# Antibody swaps against a cyclic nucleotide-binding domain-containing protein

The target is a cyclic nucleotide-binding domain-containing protein from Nitrososphaerota.

Target sequence: MGEIGEVMHLARSGRLIVKLSSEARPGEILVDASGKRVGKIAELIGPVKAPYASVIPMTDRTAKLVGAKVFSAGMAKPARRQRR

Starting Fv, numbered sequentially along each chain: VH: QVQLTESGPGLVAPSQSLSITCTVSGFDLKGVVVHWVRQPPGKGLEWLVVIFTGEDTEYNSALKSRLSISKDNSKSQVFLKMNSLQTDDTAMYYCAREFDDDYWGQGTTLTVSS VL: DIELTQSPATLSVTPGDSVSLSCRASQSVLNGLHWYQQKSHESPRLLIKYTDELDSGIPSRFSGSGSGTDFTLSINSVETEDFGMYFCQQSGVVEMTFGGGTKLEIK

The two are predicted to dock like this:
């Protein structure tokens, strides 16, 4: 598992805002340190050199995730417009 | 007490549309993720669609052209619509809350028959 | 899509026997594999989440193991209330897939 970043807060939209420490792509599935599902990256936002991800939560326990590190599951397919 | 209850038409003719409602209680629908899953008689479970907390959705790709999901947070209701029904859409239809703290409804039977 | 293959399709056992049910994923789901029990005319009931975590209220005779692509549900000393269907389900991607199920029946 590769560390992607840290959950900063829950936005009013219901999205988790993750400060990125590694390269990440829309559509990527994120997990917590124990491998439990956190959410799916919807979009990248913020400055090019210090980006954030807006993450669609896939768990009801979003308040407990604030301050948590998140990791790549390695299973997500890229968004339909993304190529590697 | 957390509860999900499906309600639907029971019997529908082929080529018609299905509308099923999931009514939830004991939690705020706005803050949770809800799935629809079906089970044909004597068969396994097939995931249909999910609606997330912010109303983003994802559909089973094989069924996407015939499905739509929406919700009304103020009424605590999630709505599933499926078009162009055929007899092999006959199944028990469940709504279920996200699987970390899973709660499933009792299900509602749909029979597609002439 | 991730396929989950359960085996065997049917297990016929006597109460008191110990059994293992297999679930194999077509690609790695890390530890994101969950087990459900379903009795006739009932909704699925979560038994084990994330490979080996018993859900609240589940008897300790149930246990899970595995990783990646190969997972096992074990029932130590089957009781009469344990007969029914068992499904695995993966959460490694947004699209949930379920295994075809294993029927646990009385011999």
């Amino acid at each position: 598992m590769g560390e992607i970043g840290e959950v900063m807060h829950l936005a009013r939209s219901g999205r988790l805002i993750v400060k990125l420490s590694s390269e990440a792509r829309p559509g990527e599935i994120l997990v917590d340190a124990s491998g439990k599902r956190v959410g799916k990256i919807a979009e990248l936002i913020g400055p090019v050199k210090a980006p954030y991800a807006s993450v669609i939560p896939m768990t009801d326990r979003t308040a407990k995730l604030v301050g948590a590190k998140v990791f790549s599951a390695g299973m997500a397919k890229p968004a339909r417009r993304q190529r590697r | 007490q957390v509860q999900l209850t499906e309600s639907g038409p029971g019997l529908v003719a082929p080529s018609q549309s299905l509308s099923i409602t999931c009514t939830v209680s004991g939690f705020d629908l706005k803050g949770v993720v809800v799935h629809w899953v079906r089970q044909p008689p004597g068969k396994g479970l097939e995931w249909l669609v999910v609606i997330f907390t912010g109303e983003d959705t994802e559909y089973n790709s094989a069924l996407k052209s015939r499905l739509s999901i929406s919700k009304d947070n103020s009424k605590s209701q999630v709505f599933l619509k499926m078009n162009s029904l055929q007899t092999d859409d006959t199944a028990m239809y469940y709504c279920a809350r996200e699987f970390d703290d899973d709660y499933w409804g009792q299900g509602t039977t749909l029979t597609v028959s002439s | 899509d991730i396929e989950l293959t359960q085996s065997p399709a049917t297990l016929s056992v006597t109460p008191g026997d110990s059994v293992s049910l297999s679930c194999r994923a077509s690609q790695s789901v890390l530890n994101g594999l969950h087990w459900y029990q379903q009795k006739s005319h009932e909704s699925p009931r979560l038994l084990i989440k994330y490979t080996d975590e018993l859900d609240s209220g589940i008897p300790s005779r149930f246990s899970g193991s595995g990783s990646g692509t190969d997972f096992t549900l074990s029932i130590n000393s089957v009781e009469t209330e344990d007969f029914g269907m068992y499904f695995c389900q993966q959460s490694g991607v947004v699209e949930m897939t379920f295994g075809g199920g294993t029927k646990l029946e009385i011999k």

All structures and binding effects here are computed predictions, not measurements.

## Light S28→L + light L30→Y

In CDR-L1, S28 grazes target M75 and L30 rests against target A73. Predicted affinity falls relative to the start. The candidate has no reliable pose, so neither its contacts nor the swap responsible can be identified.

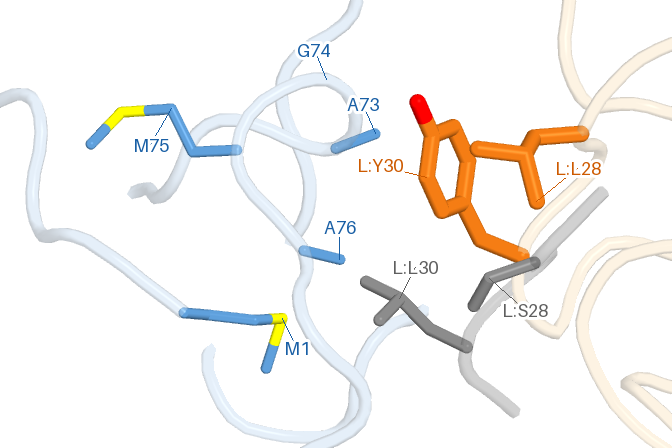
Light S28→L + L30→Y near target A73 and M75, with old side chains gray, new ones orange and target residues blue. Only one of the repeated predictions is pictured each time, with dashes for its possible hydrogen bonds; the text follows the consensus of the predictions, so the two can differ.

## Heavy G54→L

G54 in CDR-H2 only brushes target S13. The predicted effect is strongly positive, and this candidate becomes the current lead. Leucine packs against target G14, R15 and P57, probably filling space that glycine leaves empty. Heavy V33 gains target T59, while heavy V32, F52 and D56 lose contacts with target D60, I56 and R15, respectively.

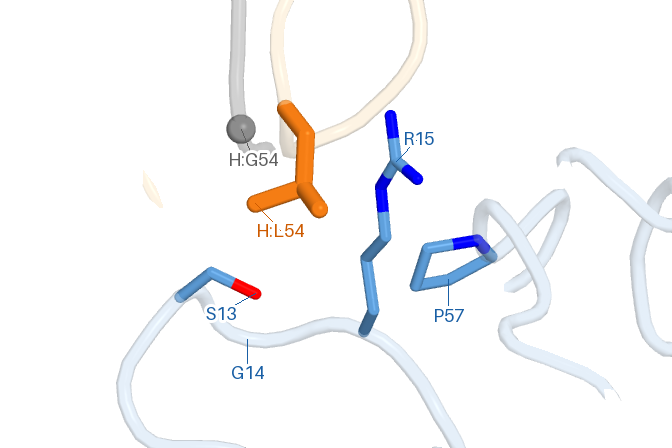
Heavy G54→L beside target S13, G14, R15 and P57.

## Heavy G31→F

G31 in CDR-H1 lies just within reach of target D60. This candidate is less likely to bind than the current lead, by the model. Phenylalanine also only skims D60, apparently adding a hydrophobic ring with nothing to bury it.

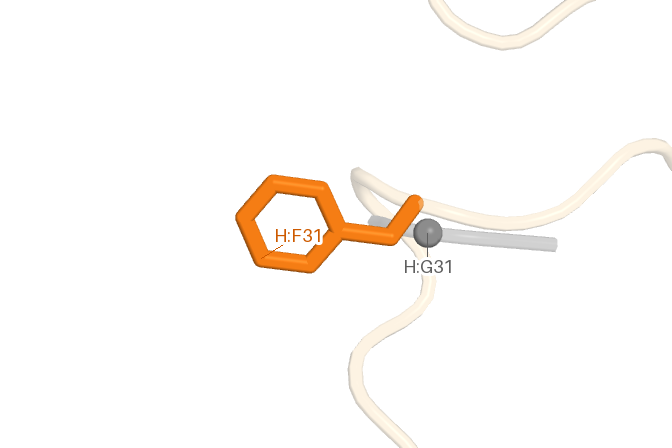
Heavy G31→F, with no target residue near enough to draw.

## Heavy V34→I + light G92→Y

Neither V34 in CDR-H1 nor G92 in CDR-L3 keeps contact with the target. Predicted affinity falls. I34 still makes no steady contact, while Y92 packs against target A73 and hydrogen-bonds to its backbone. These additions do not explain the loss, which could come from either swap.

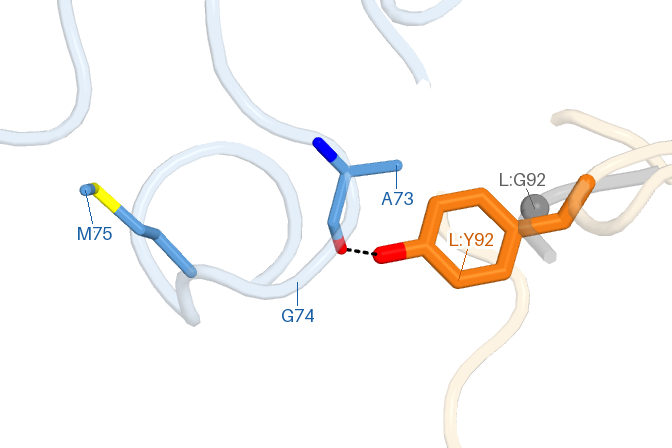
Light G92→Y beside target A73, G74 and M75.

## Light L30→F

In the current lead, L30 lightly touches target M1 and A73. The predicted effect is negative, even though phenylalanine packs against A73. Tyrosine here also belonged to a poorer candidate, so this site may accommodate aromatic rings badly.

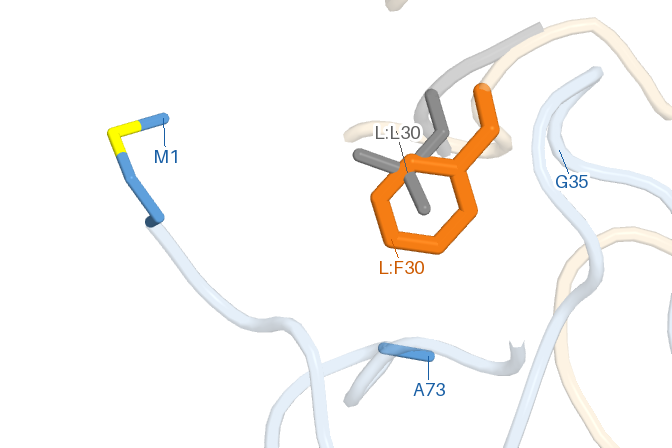
Light L30→F near target M1, G35 and A73.

## Heavy D100→E + light N31→Y

D100 in CDR-H3 forms a salt bridge with target R61 and sits near the like-charged target D60. N31 in CDR-L1 hydrogen-bonds to the backbone of target S34. Predicted affinity falls sharply.

The pose shifts: E100 pairs with target K36, and Y31 packs against target M1, V31, G35 and A73. Heavy V33 trades target T59 for M58, heavy F52 reaches target K40, and heavy D28 approaches target D60. Lost polar contacts and this new repulsion may outweigh the added packing, but the swaps cannot be judged separately.

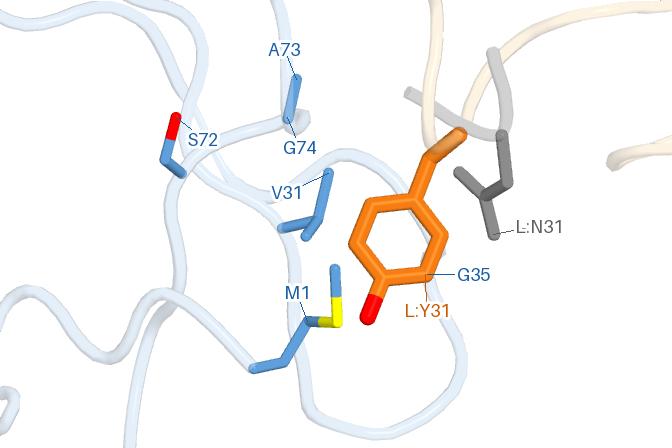
Light N31→Y near target M1, V31, G35 and A73, with the old binder overlaid on the new pose.

## Heavy F52→S + heavy D100→V

F52 in CDR-H2 lies against target M58, and D100 pairs with target R61. By the model, the candidate is much less likely to bind. No dependable pose emerges. Removing either the hydrophobic contact or the salt bridge could be responsible.

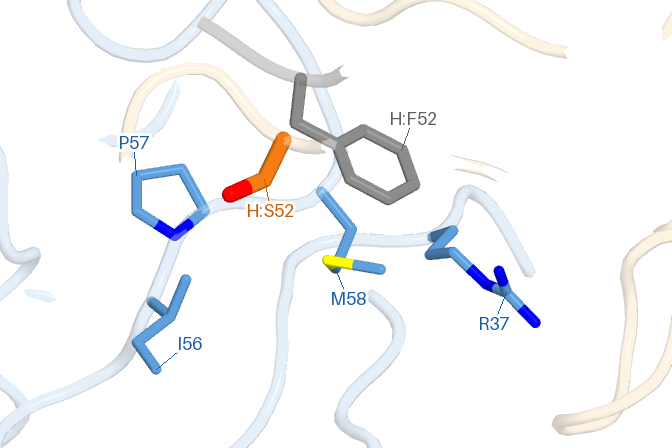
Heavy F52→S near target R37, I56, P57 and M58.

## Heavy V33→S + heavy D56→Y

V33 in CDR-H1 packs against target T59, and D56 in CDR-H2 against target I56. Predicted affinity is essentially unchanged, so the current lead stays. S33 hydrogen-bonds to target D60 through both backbone and side chain. Y56 hydrogen-bonds to target K40 and packs against K40, I56 and M58. The new contacts may simply offset what is given up.

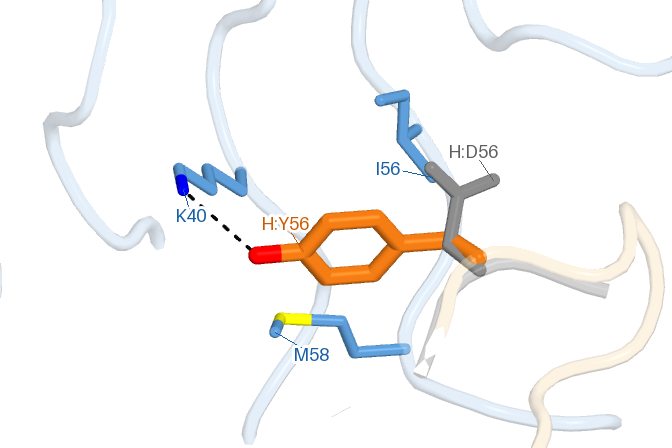
Heavy D56→Y beside target K40, I56 and M58.

## Light S91→A

S91 in CDR-L3 makes glancing contact with target R37. The model gives a negative effect. A91 hydrogen-bonds to R37 through its backbone, so the contacts offer no clear explanation, though the serine hydroxyl may help support the loop.

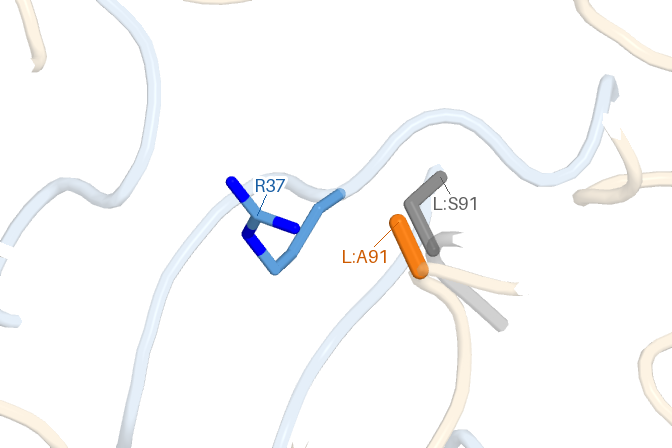
Light S91→A beside target R37.

## Light Y50→V

Y50 in CDR-L2 leans on target K36. This swap brings a large fall in predicted affinity. Valine holds no steady target contact and the pose shifts, separating heavy L54 from target R15 and breaking the hydrogen bond between light N31 and target S34. The ring probably gives the lysine's long side chain a surface that valine is too short to supply.

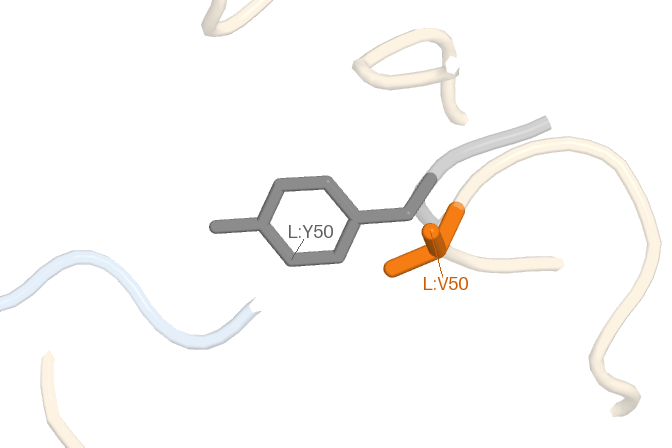
Light Y50→V, with the old binder overlaid on the new pose and no target residue near enough to draw.

## Heavy F52→P

Here F52, which covers target M58, is swapped alone. The predicted effect is strongly negative, and the model settles on no trustworthy pose. Proline may distort the loop, but the similar result with serine in a paired swap suggests that the ring itself matters.

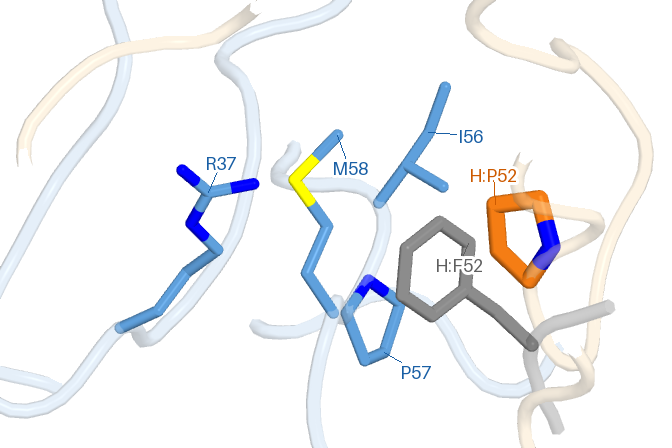
Heavy F52→P near target R37, I56, P57 and M58.

## Heavy F99→S

F99 in CDR-H3 has no lasting contact with the target. Predicted affinity rises, and the swap joins L54 in the current lead. Serine just reaches target D60, the pose shifts, and heavy D100 switches its salt bridge from target R61 to K64. So faint a contact hardly explains the gain; removing bulk may let the loop settle better.

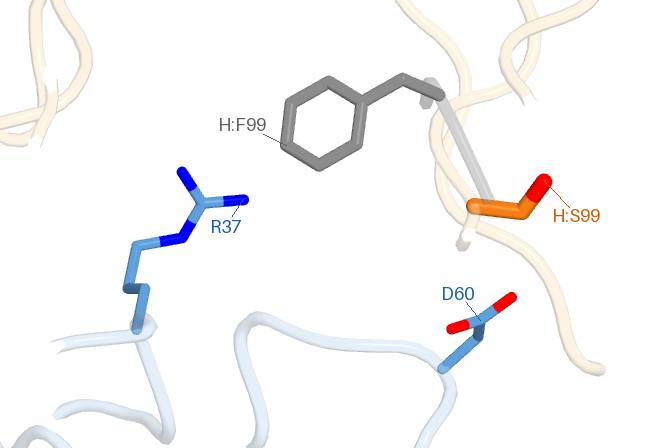
Heavy F99→S near target R37 and D60.

## Light V29→I

V29 in CDR-L1 does not steadily touch the target. The predicted effect is neutral, and the swap is not kept. Isoleucine makes no steady contact either, as might be expected of a conservative change outside the contact surface.

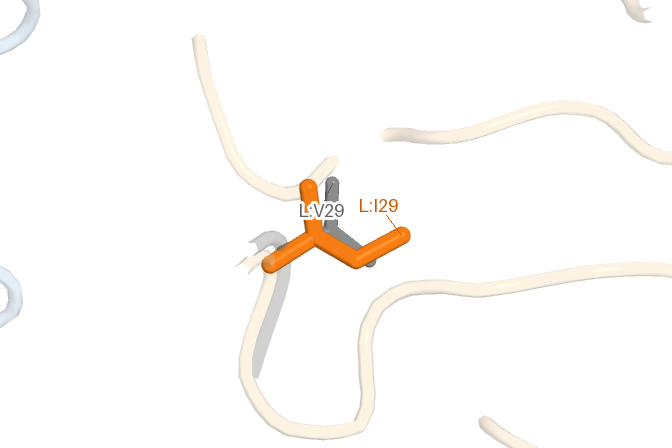
Light V29→I, with the old binder overlaid on the new pose and no target residue near enough to draw.

## Heavy G31→F, with S99 present

G31 still brushes target D60 in the current lead. The candidate is again less likely to bind, by the model. Phenylalanine gets no closer hold on D60, suggesting that the ring lacks a partner in this pose too.

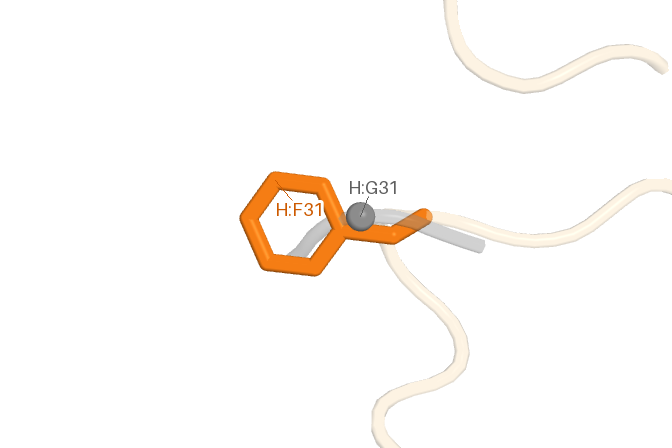
Heavy G31→F, with no target residue within drawing range.

## Heavy V33→I + heavy L54→S

V33 sits against target T59, and L54 against target G14, R15 and P57. The predicted effect is positive, and both swaps enter the current lead.

I33 keeps T59, while S54 keeps G14 and P57 but releases R15. As the pose shifts, heavy D56 regains its salt bridge with target R15 and heavy F52 regains target I56. Heavy D100 leaves target K64 for R61, and light V94 loses target I29. Serine may preserve the useful packing while leaving R15 room to pair, though neither swap can take the credit alone.

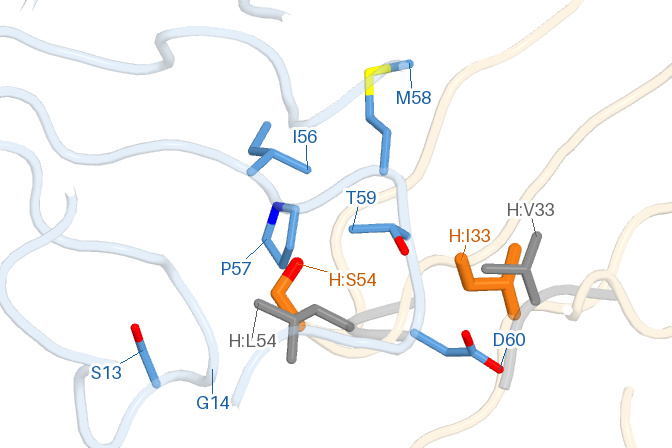
Heavy V33→I + L54→S near target G14, I56, P57, M58 and T59.

## What the predictions favor

The best design carries heavy V33→I + G54→S + F99→S. Its predicted affinity is far above the start's, and its interface is modelled with confidence.

Final sequence: VH: QVQLTESGPGLVAPSQSLSITCTVSGFDLKGVIVHWVRQPPGKGLEWLVVIFTSEDTEYNSALKSRLSISKDNSKSQVFLKMNSLQTDDTAMYYCARESDDDYWGQGTTLTVSS VL: DIELTQSPATLSVTPGDSVSLSCRASQSVLNGLHWYQQKSHESPRLLIKYTDELDSGIPSRFSGSGSGTDFTLSINSVETEDFGMYFCQQSGVVEMTFGGGTKLEIK

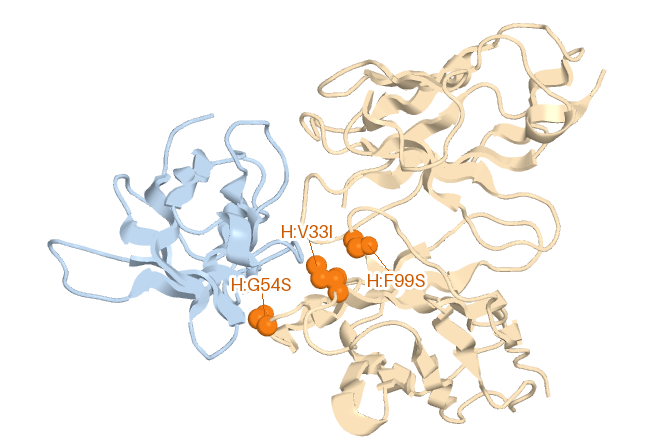
The final complex, with the target pale blue, the binder pale orange and side chains that differ from the start as orange spheres.

The predictions favor aromatic rings at heavy 52, against target I56 and M58, and at light 50, against target K36. Heavy 54 benefits from a side chain that reaches target G14 and P57, and serine suffices alongside heavy I33 on target T59. At heavy 99, serine is preferred to phenylalanine.

Acidic residues meet the target's positive charges: heavy D56 with R15, heavy E58 with K40, heavy E98 with R37, heavy D100 with R61, and light E53 with K36. Most were never swapped, so their individual worth is untested. Light N31 hydrogen-bonds to the backbone of target S34, the backbones of light S91 and V93 hold target R37, and light V94 packs against target K40 and M58.

The model disfavors removing the rings at heavy 52 or light 50, adding rings at heavy 31 or light 30, and trimming light S91 to alanine. Extra contacts alone do not ensure higher predicted affinity.